# Side-chain swaps in a minibinder against a bacterial SDR oxidoreductase

The binder covers a surface made of β-strands, one face of a helix and the adjoining loops in a segment of a bacterial SDR family NAD(P)-dependent oxidoreductase. The first strand of this 83-residue minibinder pairs with a target strand, and its first and third helices lie against the surrounding surface. All complexes are computed models, and all binding outcomes are predictions drawn from them.

Target sequence: MSTAPSVSPSRRDPALLGQTVVIIGGSAGIGLATARHARAEGAGVILTGRNPGRLRSAATDVGAVSTAAFDANAPE

Starting binder: GVVIIFVIDQRTGRMYATALPVKDGDPPEEVALRLLKLMIEAPRKGPEESEREAMRVAGMSPDEFRRLRDRVAKAYRAFAAAQ

Structure prediction before any mutation:
């Protein structure tokens, strides 16, 4: 009933590889944190928001595209 | 409020949806991890069921959800063309 200690640096397959996610609503902090996790799992990310300039600056770190095409309907 | 996420399969173009209620002050990292699980799970339900569930969670009418979906599709097409 014992497991040997395992030093395994193996990476698991990215869970969102081949997908693009569009994140709508929520605070800028939630959007960026969610984008970071989705990117780490292999997804493309489109951030949306009411303040695209601010999001665009932060999104450079994430590799997400700013929402110039989608900003009008994020007020909810 | 609510966060809504569409998950789009790049090979097939199929769109799935999920949503999560959020409050001001909710820790962003905790919410993001919950959303990550939901993003991974949404395609397992199929497009129609995932959208129906997200619409219900978000409190959106079918017309409101369809309009949102159309805008998402437009944003995705612009994103994909720029790649």
């Amino acid at each position: 009933m014992s497991t040997a200690p395992s030093v395994s640096p193996s990476r698991r397959d990215p869970a969102l590889l081949g997908q693009t996610v569009v994140i709508i609503g929520g605070s800028a902090g939630i959007g960026l944190a969610t984008a970071r996790h989705a990117r780490a799992e292999g997804a493309g990310v489109i951030l949306t928001g009411r303040n695209p300039g601010r999001l665009r600056s932060a999104a450079t770190d994430v590799g997400a595209v700013s929402t110039a095409a989608f900003d009008a309907n994020a007020p909810e | 409020g609510v966060v809504i996420i569409f998950v789009i399969d790049q090979r097939t173009g199929r769109m799935y949806a999920t949503a999560l209620p959020v409050k001001d002050g909710d820790p962003p990292e905790e919410v993001a991890l919950r959303l990550l699980k939901l993003m991974i799970e949404a395609p397992r339900k199929g497009p129609e069921e995932s959208e129906r569930e997200a619409m219900r969670v978000a409190g959106m009418s079918p017309d409101e959800f369809r309009r949102l979906r159309d805008r998402v599709a437009k944003a995705y097409r612009a994103f994909a063309a720029a790649q």

Each trial applies several swaps to the best design so far and is compared with it. Residues belong to the binder unless marked as the target's.

## Trial 1

Under D9A+R71Q+Y76L+F79Y, predicted affinity is about unchanged. In the third helix, L76 only grazes target T20, which the tyrosine rested against, while Y79 adds target S66 and Q71 adds target D71. Losses and gains may cancel, and the starting design stays.

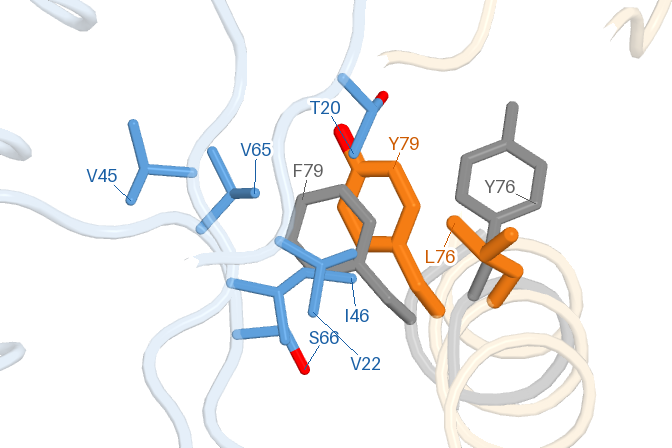
F79Y and Y76L near target T20, I46 and V65, with old side chains gray, new ones orange and target residues blue. The close-ups each come from a single predicted structure, whose polar contacts are dashed; the discussion ignores those that don't recur across predictions.

## Trial 2

Following L33F+L35F+L68I+Y76H, the binder is predicted to bind more weakly. Both new phenylalanines in the first helix loosen their contacts, F33 with target H37 and F35 with target T34. I68 trades target I24 and F70 for the small A72, probably burying less hydrophobic surface.

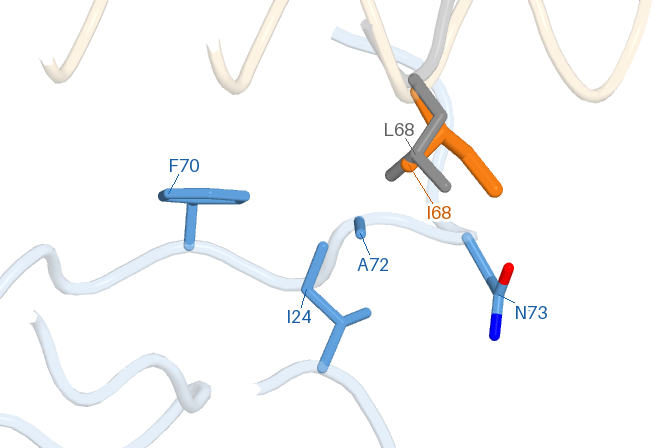
L68I near target I24, F70 and A72.

## Trial 3

If edited by V3A+V7F+A32V+R71M, the binder is expected to bind about as strongly. V32 reaches target H37, and M71 keeps target F70. The added helix contact may offset losses along the first strand, including the backbone hydrogen bond from I4 to target I24.

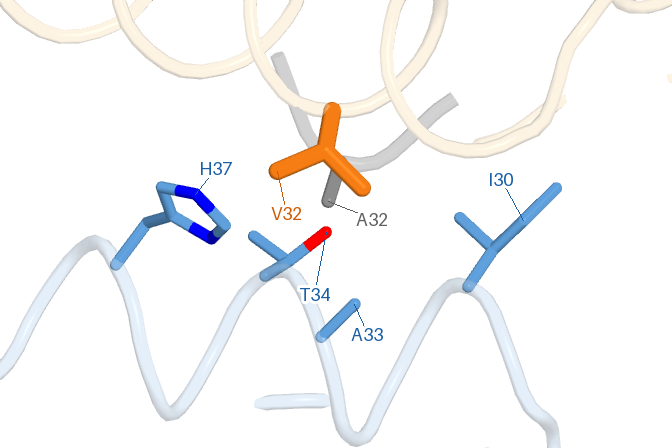
A32V near target A33, T34 and H37.

## Trial 4

With I4K+A32Y+L33N+L35V included, the binder is predicted to outbind the best design so far, and these swaps are carried forward. Y32 lies against target H37 and hydrogen-bonds to its backbone, beyond alanine's reach. K4 keeps its backbone bond to target I24 and adds packing there. These gains plausibly outweigh the contacts weakened at positions 33 and 35, though no swap is tested alone.

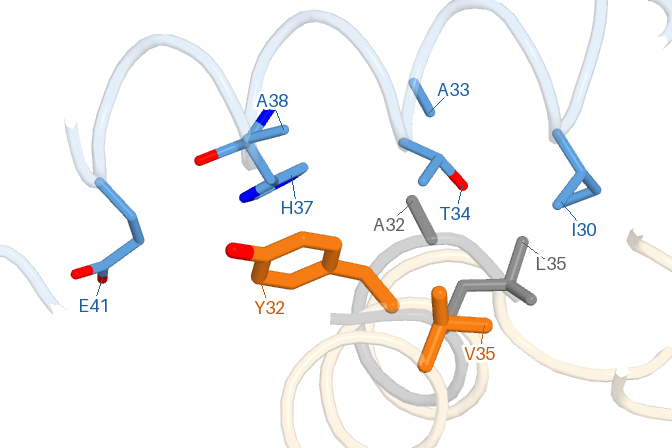
A32Y and L35V near target T34 and H37.

## Trial 5

Under P28Q+I40V+V72P+Y76M, predicted affinity falls sharply. The shorter V40 hardly reaches target A15, and M76 shifts from target T20 to I46. P72 still touches target V22, but proline lacks a backbone amide hydrogen and may destabilize the third helix.

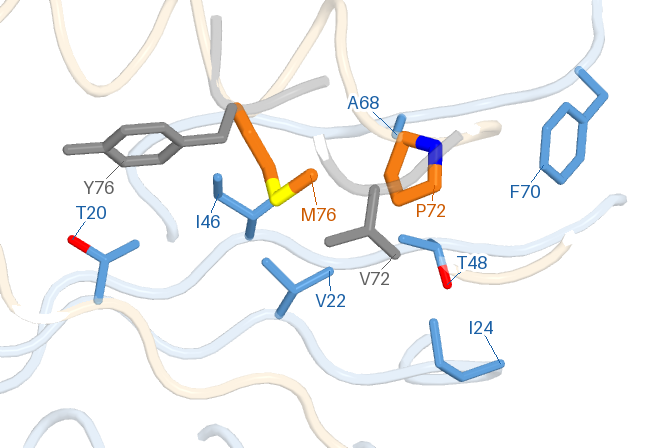
V72P and Y76M near target T20, V22 and I46.

## Trial 6

Following F6L+E29D+L68W+A75E, modeled binding is much weaker. L6 keeps its strand pairing but loses the ring's contact with target I24, while W68 gains target F70 and A72. The bulk of W68, or the charge of E75 against the nonpolar target A68, may be costly.

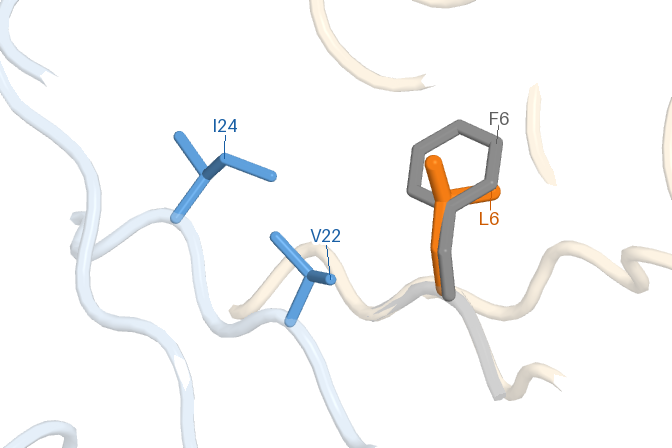
F6L near target V22 and I24.

## Trial 7

If edited by F6M+Q10L+E29I+Y32F, the binder is expected to bind far less strongly. In the loop after the first strand, L10 loses glutamine's hydrogen bonds to target G18, Q19 and T20. M6 leaves target I24, and F32 touches more of the target helix but forms no hydrogen bond to target H37. Extra packing apparently cannot cover these losses.

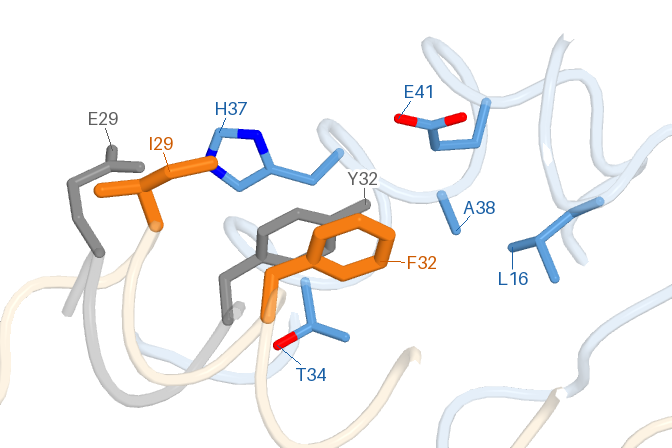
Y32F and E29I near target T34, H37 and E41.

## Trial 8

With F6L+V35I+L36I+R71K included, the binder is predicted to track the best design so far closely, and the swaps are not kept. K71 adds a hydrogen bond to the backbone of target A74, and I35 settles against target T34. Here L6 retains target I24, suggesting that leucine can serve when that packing survives.

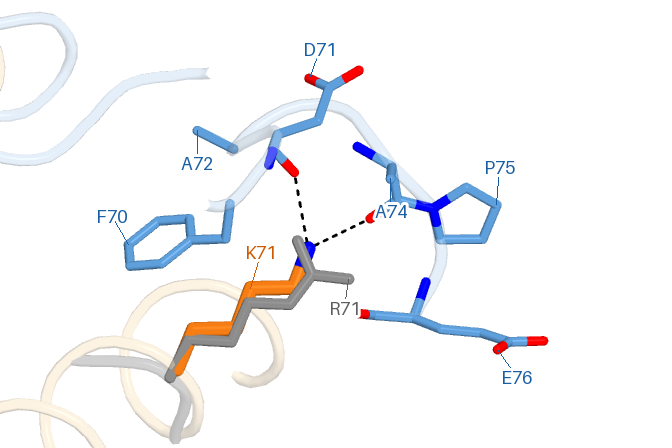
R71K near target F70, D71 and A74.

## Trial 9

Under K4W+Q10H+I40Y+R71H, computed affinity moves downward. W4 and Y40 add bulk without new partners. H10 loses the hydrogen bonds to target Q19 and T20, and H71 the one to target D71. The compact rings probably cannot place their polar atoms where the flexible side chains did.

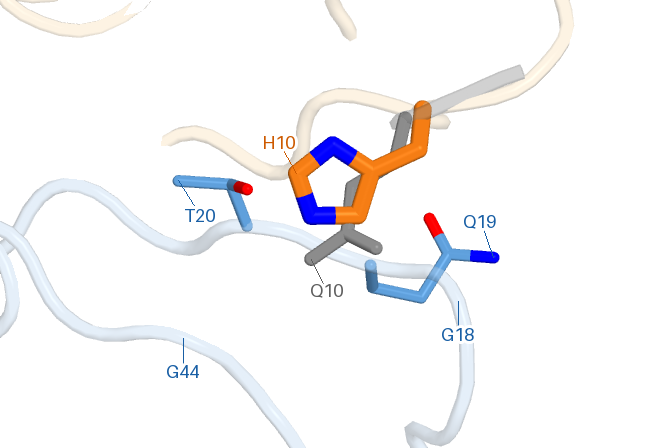
Q10H near target G18, Q19 and T20.

## Trial 10

Following V7P+E29R+L36I+F79L, the binder is predicted to bind more weakly. P7 largely withdraws from target Q19 and V21, and proline may distort the pairing strand. The smaller L79 also loses target S66, and I36 loses target L16.

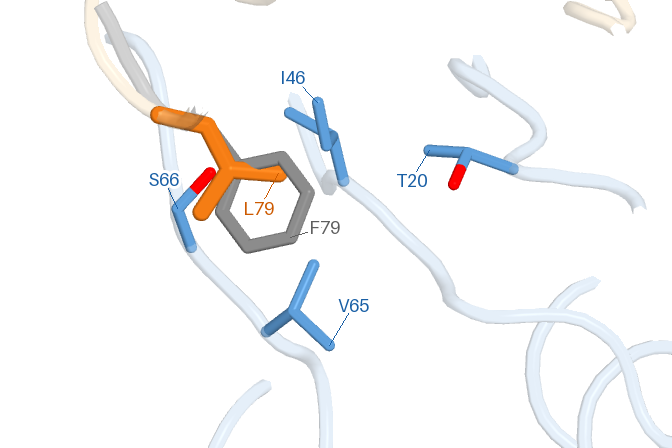
F79L near target I46, V65 and S66.

## Trial 11

If edited by K4M+I8A+Q10L+F79R, the binder is expected to bind far less strongly. Backbone pairing survives, but L10 cannot form the side-chain hydrogen bonds to target Q19 and T20. R79 keeps the ring's neighbors while placing a charge beside the hydrophobic target I46 and V65, a likely further cost.

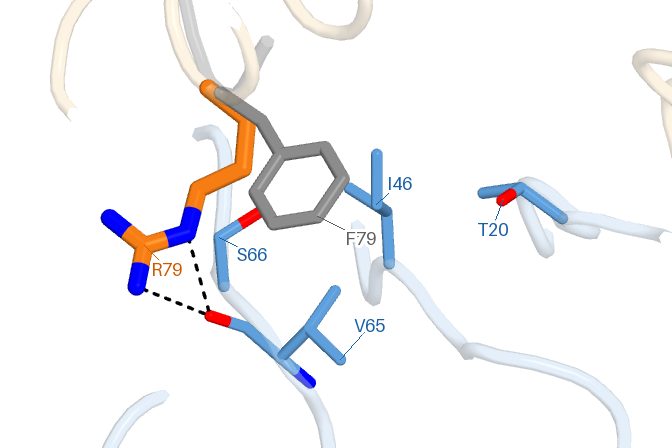
F79R near target I46, V65 and S66.

## Trial 12

With I5A+G13R+R71K+F79W included, the binder is predicted to outbind the best design so far, and it takes that place. K71 hydrogen-bonds to the target backbone at A74 as well as D71, and D9 gains a bond to target Q19. W79 sets a larger ring on target I46, V65 and S66, while A5 and R13 make little or no contact. Since R71K also appears in trial 8 without a net gain, the benefit may depend on the combination.

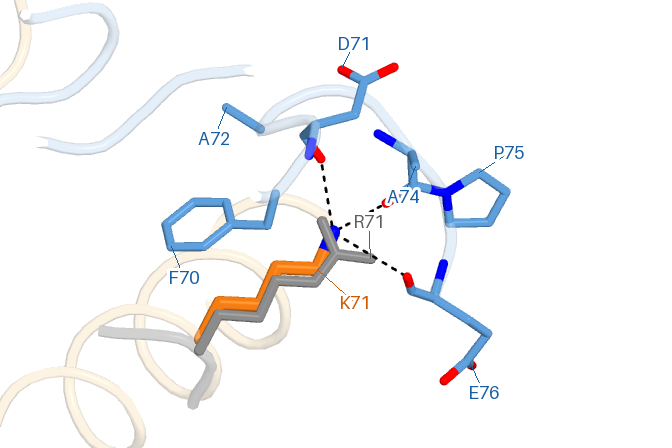
R71K near target F70, D71 and A74.

## Trial 13

Under A5F+L36W+L68Y+K71W, predicted affinity drops steeply. W71 gives up both hydrogen bonds to the target loop, and Y68 loses target F70 and A72. F5 and W36 find new contacts, but four added aromatic side chains may crowd the interface, as F6 also loses target I24.

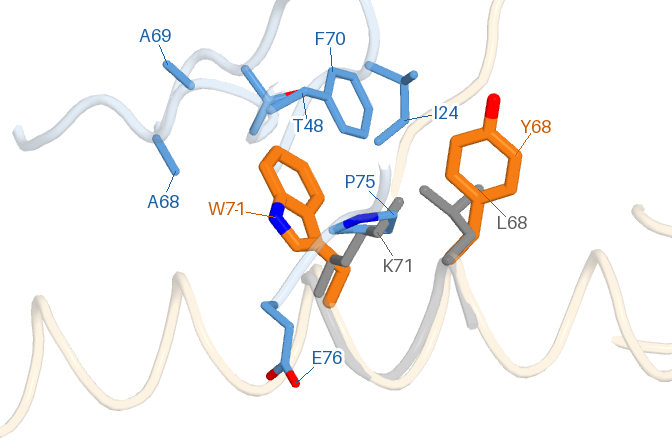
K71W and L68Y near target I24, T48 and F70.

## Trial 14

Following A5V+L36V+R67V+Y76W, modeled binding is about as strong as before, and the swaps are dropped. V36 loses target A38, and V67 loses the hydrogen bond to target P75. New packing by V5 on target I23 and W76 on target I46 may compensate.

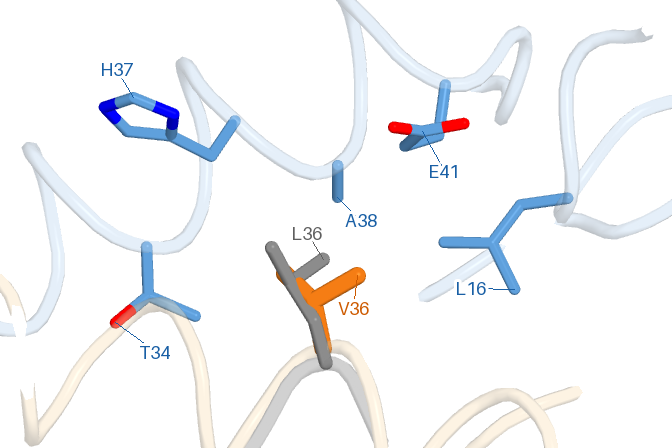
L36V near target H37 and A38.

## Trial 15

If edited by M39E+I40Q+K71R+Y76H, the binder is expected to bind far less strongly. In the first helix, E39 loses target V21, and Q40 leaves target A15 and L16. Charged or polar groups probably suit this hydrophobic patch poorly. R71 also forfeits the bond to target A74.

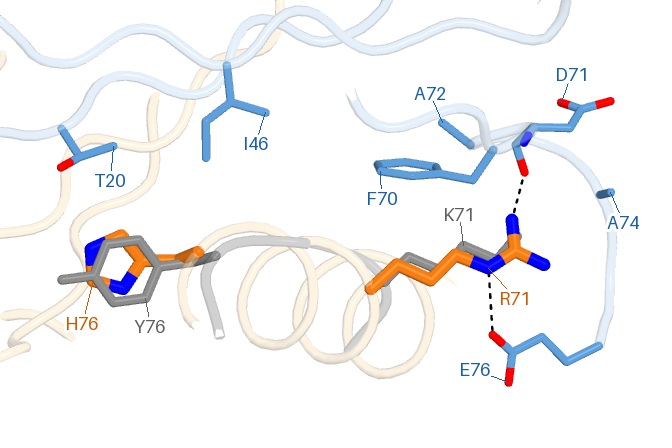
K71R and Y76H near target T20, F70 and A74.

## Trial 16

With A5I+Q10L+K71N+W79V included, the binder is predicted to fall far short of the best design so far. L10 loses the side-chain bonds to target Q19 and T20, and the short N71 loses those to target D71 and A74. V79 covers only target I46. All three losses may contribute.

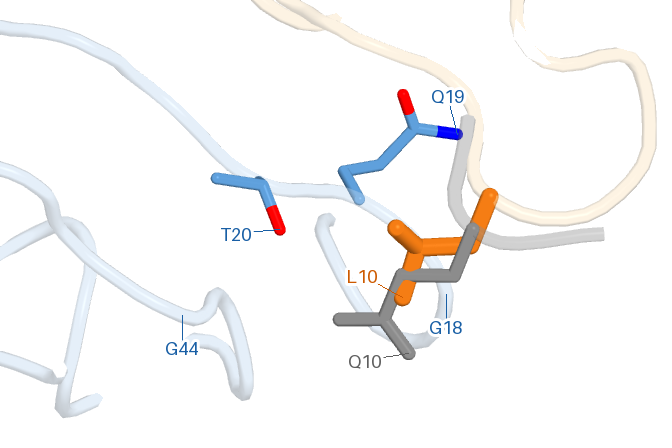
Q10L near target G18, Q19 and T20.

## Trial 17

Under I8V+L36F+R67Y+K71N, computed affinity declines. N71 again loses both loop hydrogen bonds, while Y67 bonds to target D71 instead of P75. F36 moves from target H37 and A38 to A15, L16 and E41, perhaps displacing I40, which loses target L16.

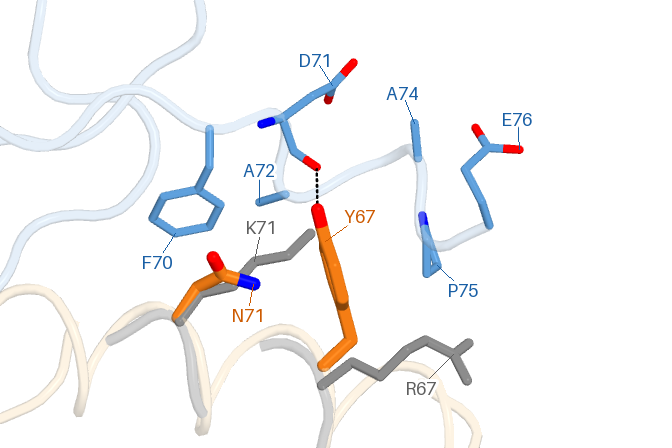
R67Y and K71N near target D71, A74 and P75.

## Trial 18

Following F6M+Q10N+M39N+L68S, predicted binding is much weaker. N10 keeps hydrogen bonds to target G18 and T20, so lost hydrophobic packing is the likelier cause. M6 leaves target I24, S68 leaves target I24 and F70, and N39 only brushes target L16 and V21.

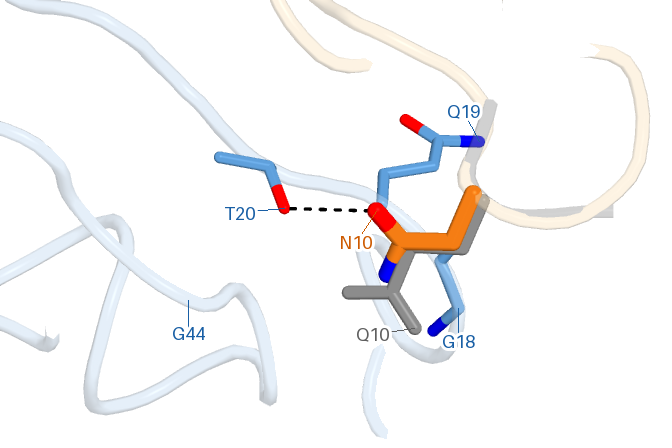
Q10N near target G18, Q19 and T20.

## Trial 19

If edited by K4L+Q10Y+L68Y+K71G, the binder is expected to bind less strongly. L4 preserves lysine's contacts, but Y10 loses the bonds to target Q19 and T20. G71 loses both loop bonds, and it and Y68 largely release target F70, probably loosening the third helix's hold.

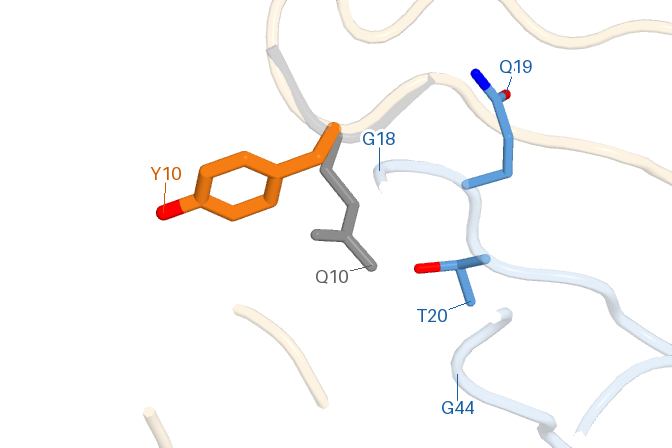
Q10Y near target G18, Q19 and T20.

## The final design

The best design comes from trial 12 and carries I4K+I5A+G13R+A32Y+L33N+L35V+R71K+F79W. It is predicted to bind far more strongly than the starting binder, through a confidently modeled interface.

Final binder: GVVKAFVIDQRTRRMYATALPVKDGDPPEEVYNRVLKLMIEAPRKGPEESEREAMRVAGMSPDEFRRLRDKVAKAYRAWAAAQ

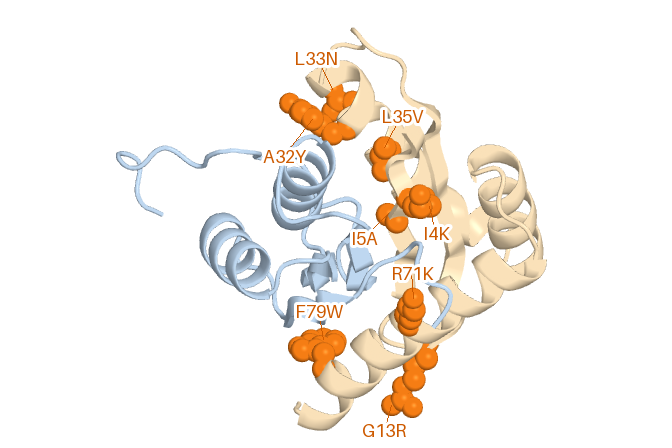
The final complex, with the target pale blue, the binder pale orange and side chains that differ from the start as orange spheres.

## What this target wants

The predictions favor a binder strand whose backbone at positions 4, 6 and 8 pairs with target I24, V22 and T20, followed by glutamine at 10 to hydrogen-bond with target G18, Q19 and T20. They favor hydrophobic side chains at 6 and 68 around target I24, and at 39 and 40 over target A15, L16 and V21. They also favor tyrosine at 32 against target H37, a large aromatic at 79 over target I46 and V65, and lysine at 71 reaching past target F70 to the loop backbone.

Because swaps come in groups, each preference is an inference. The predictions argue against proline in the pairing strand or third helix, polar or charged residues on the hydrophobic patches, and replacing Q10 or L68, since every design that changes either is predicted to bind more weakly.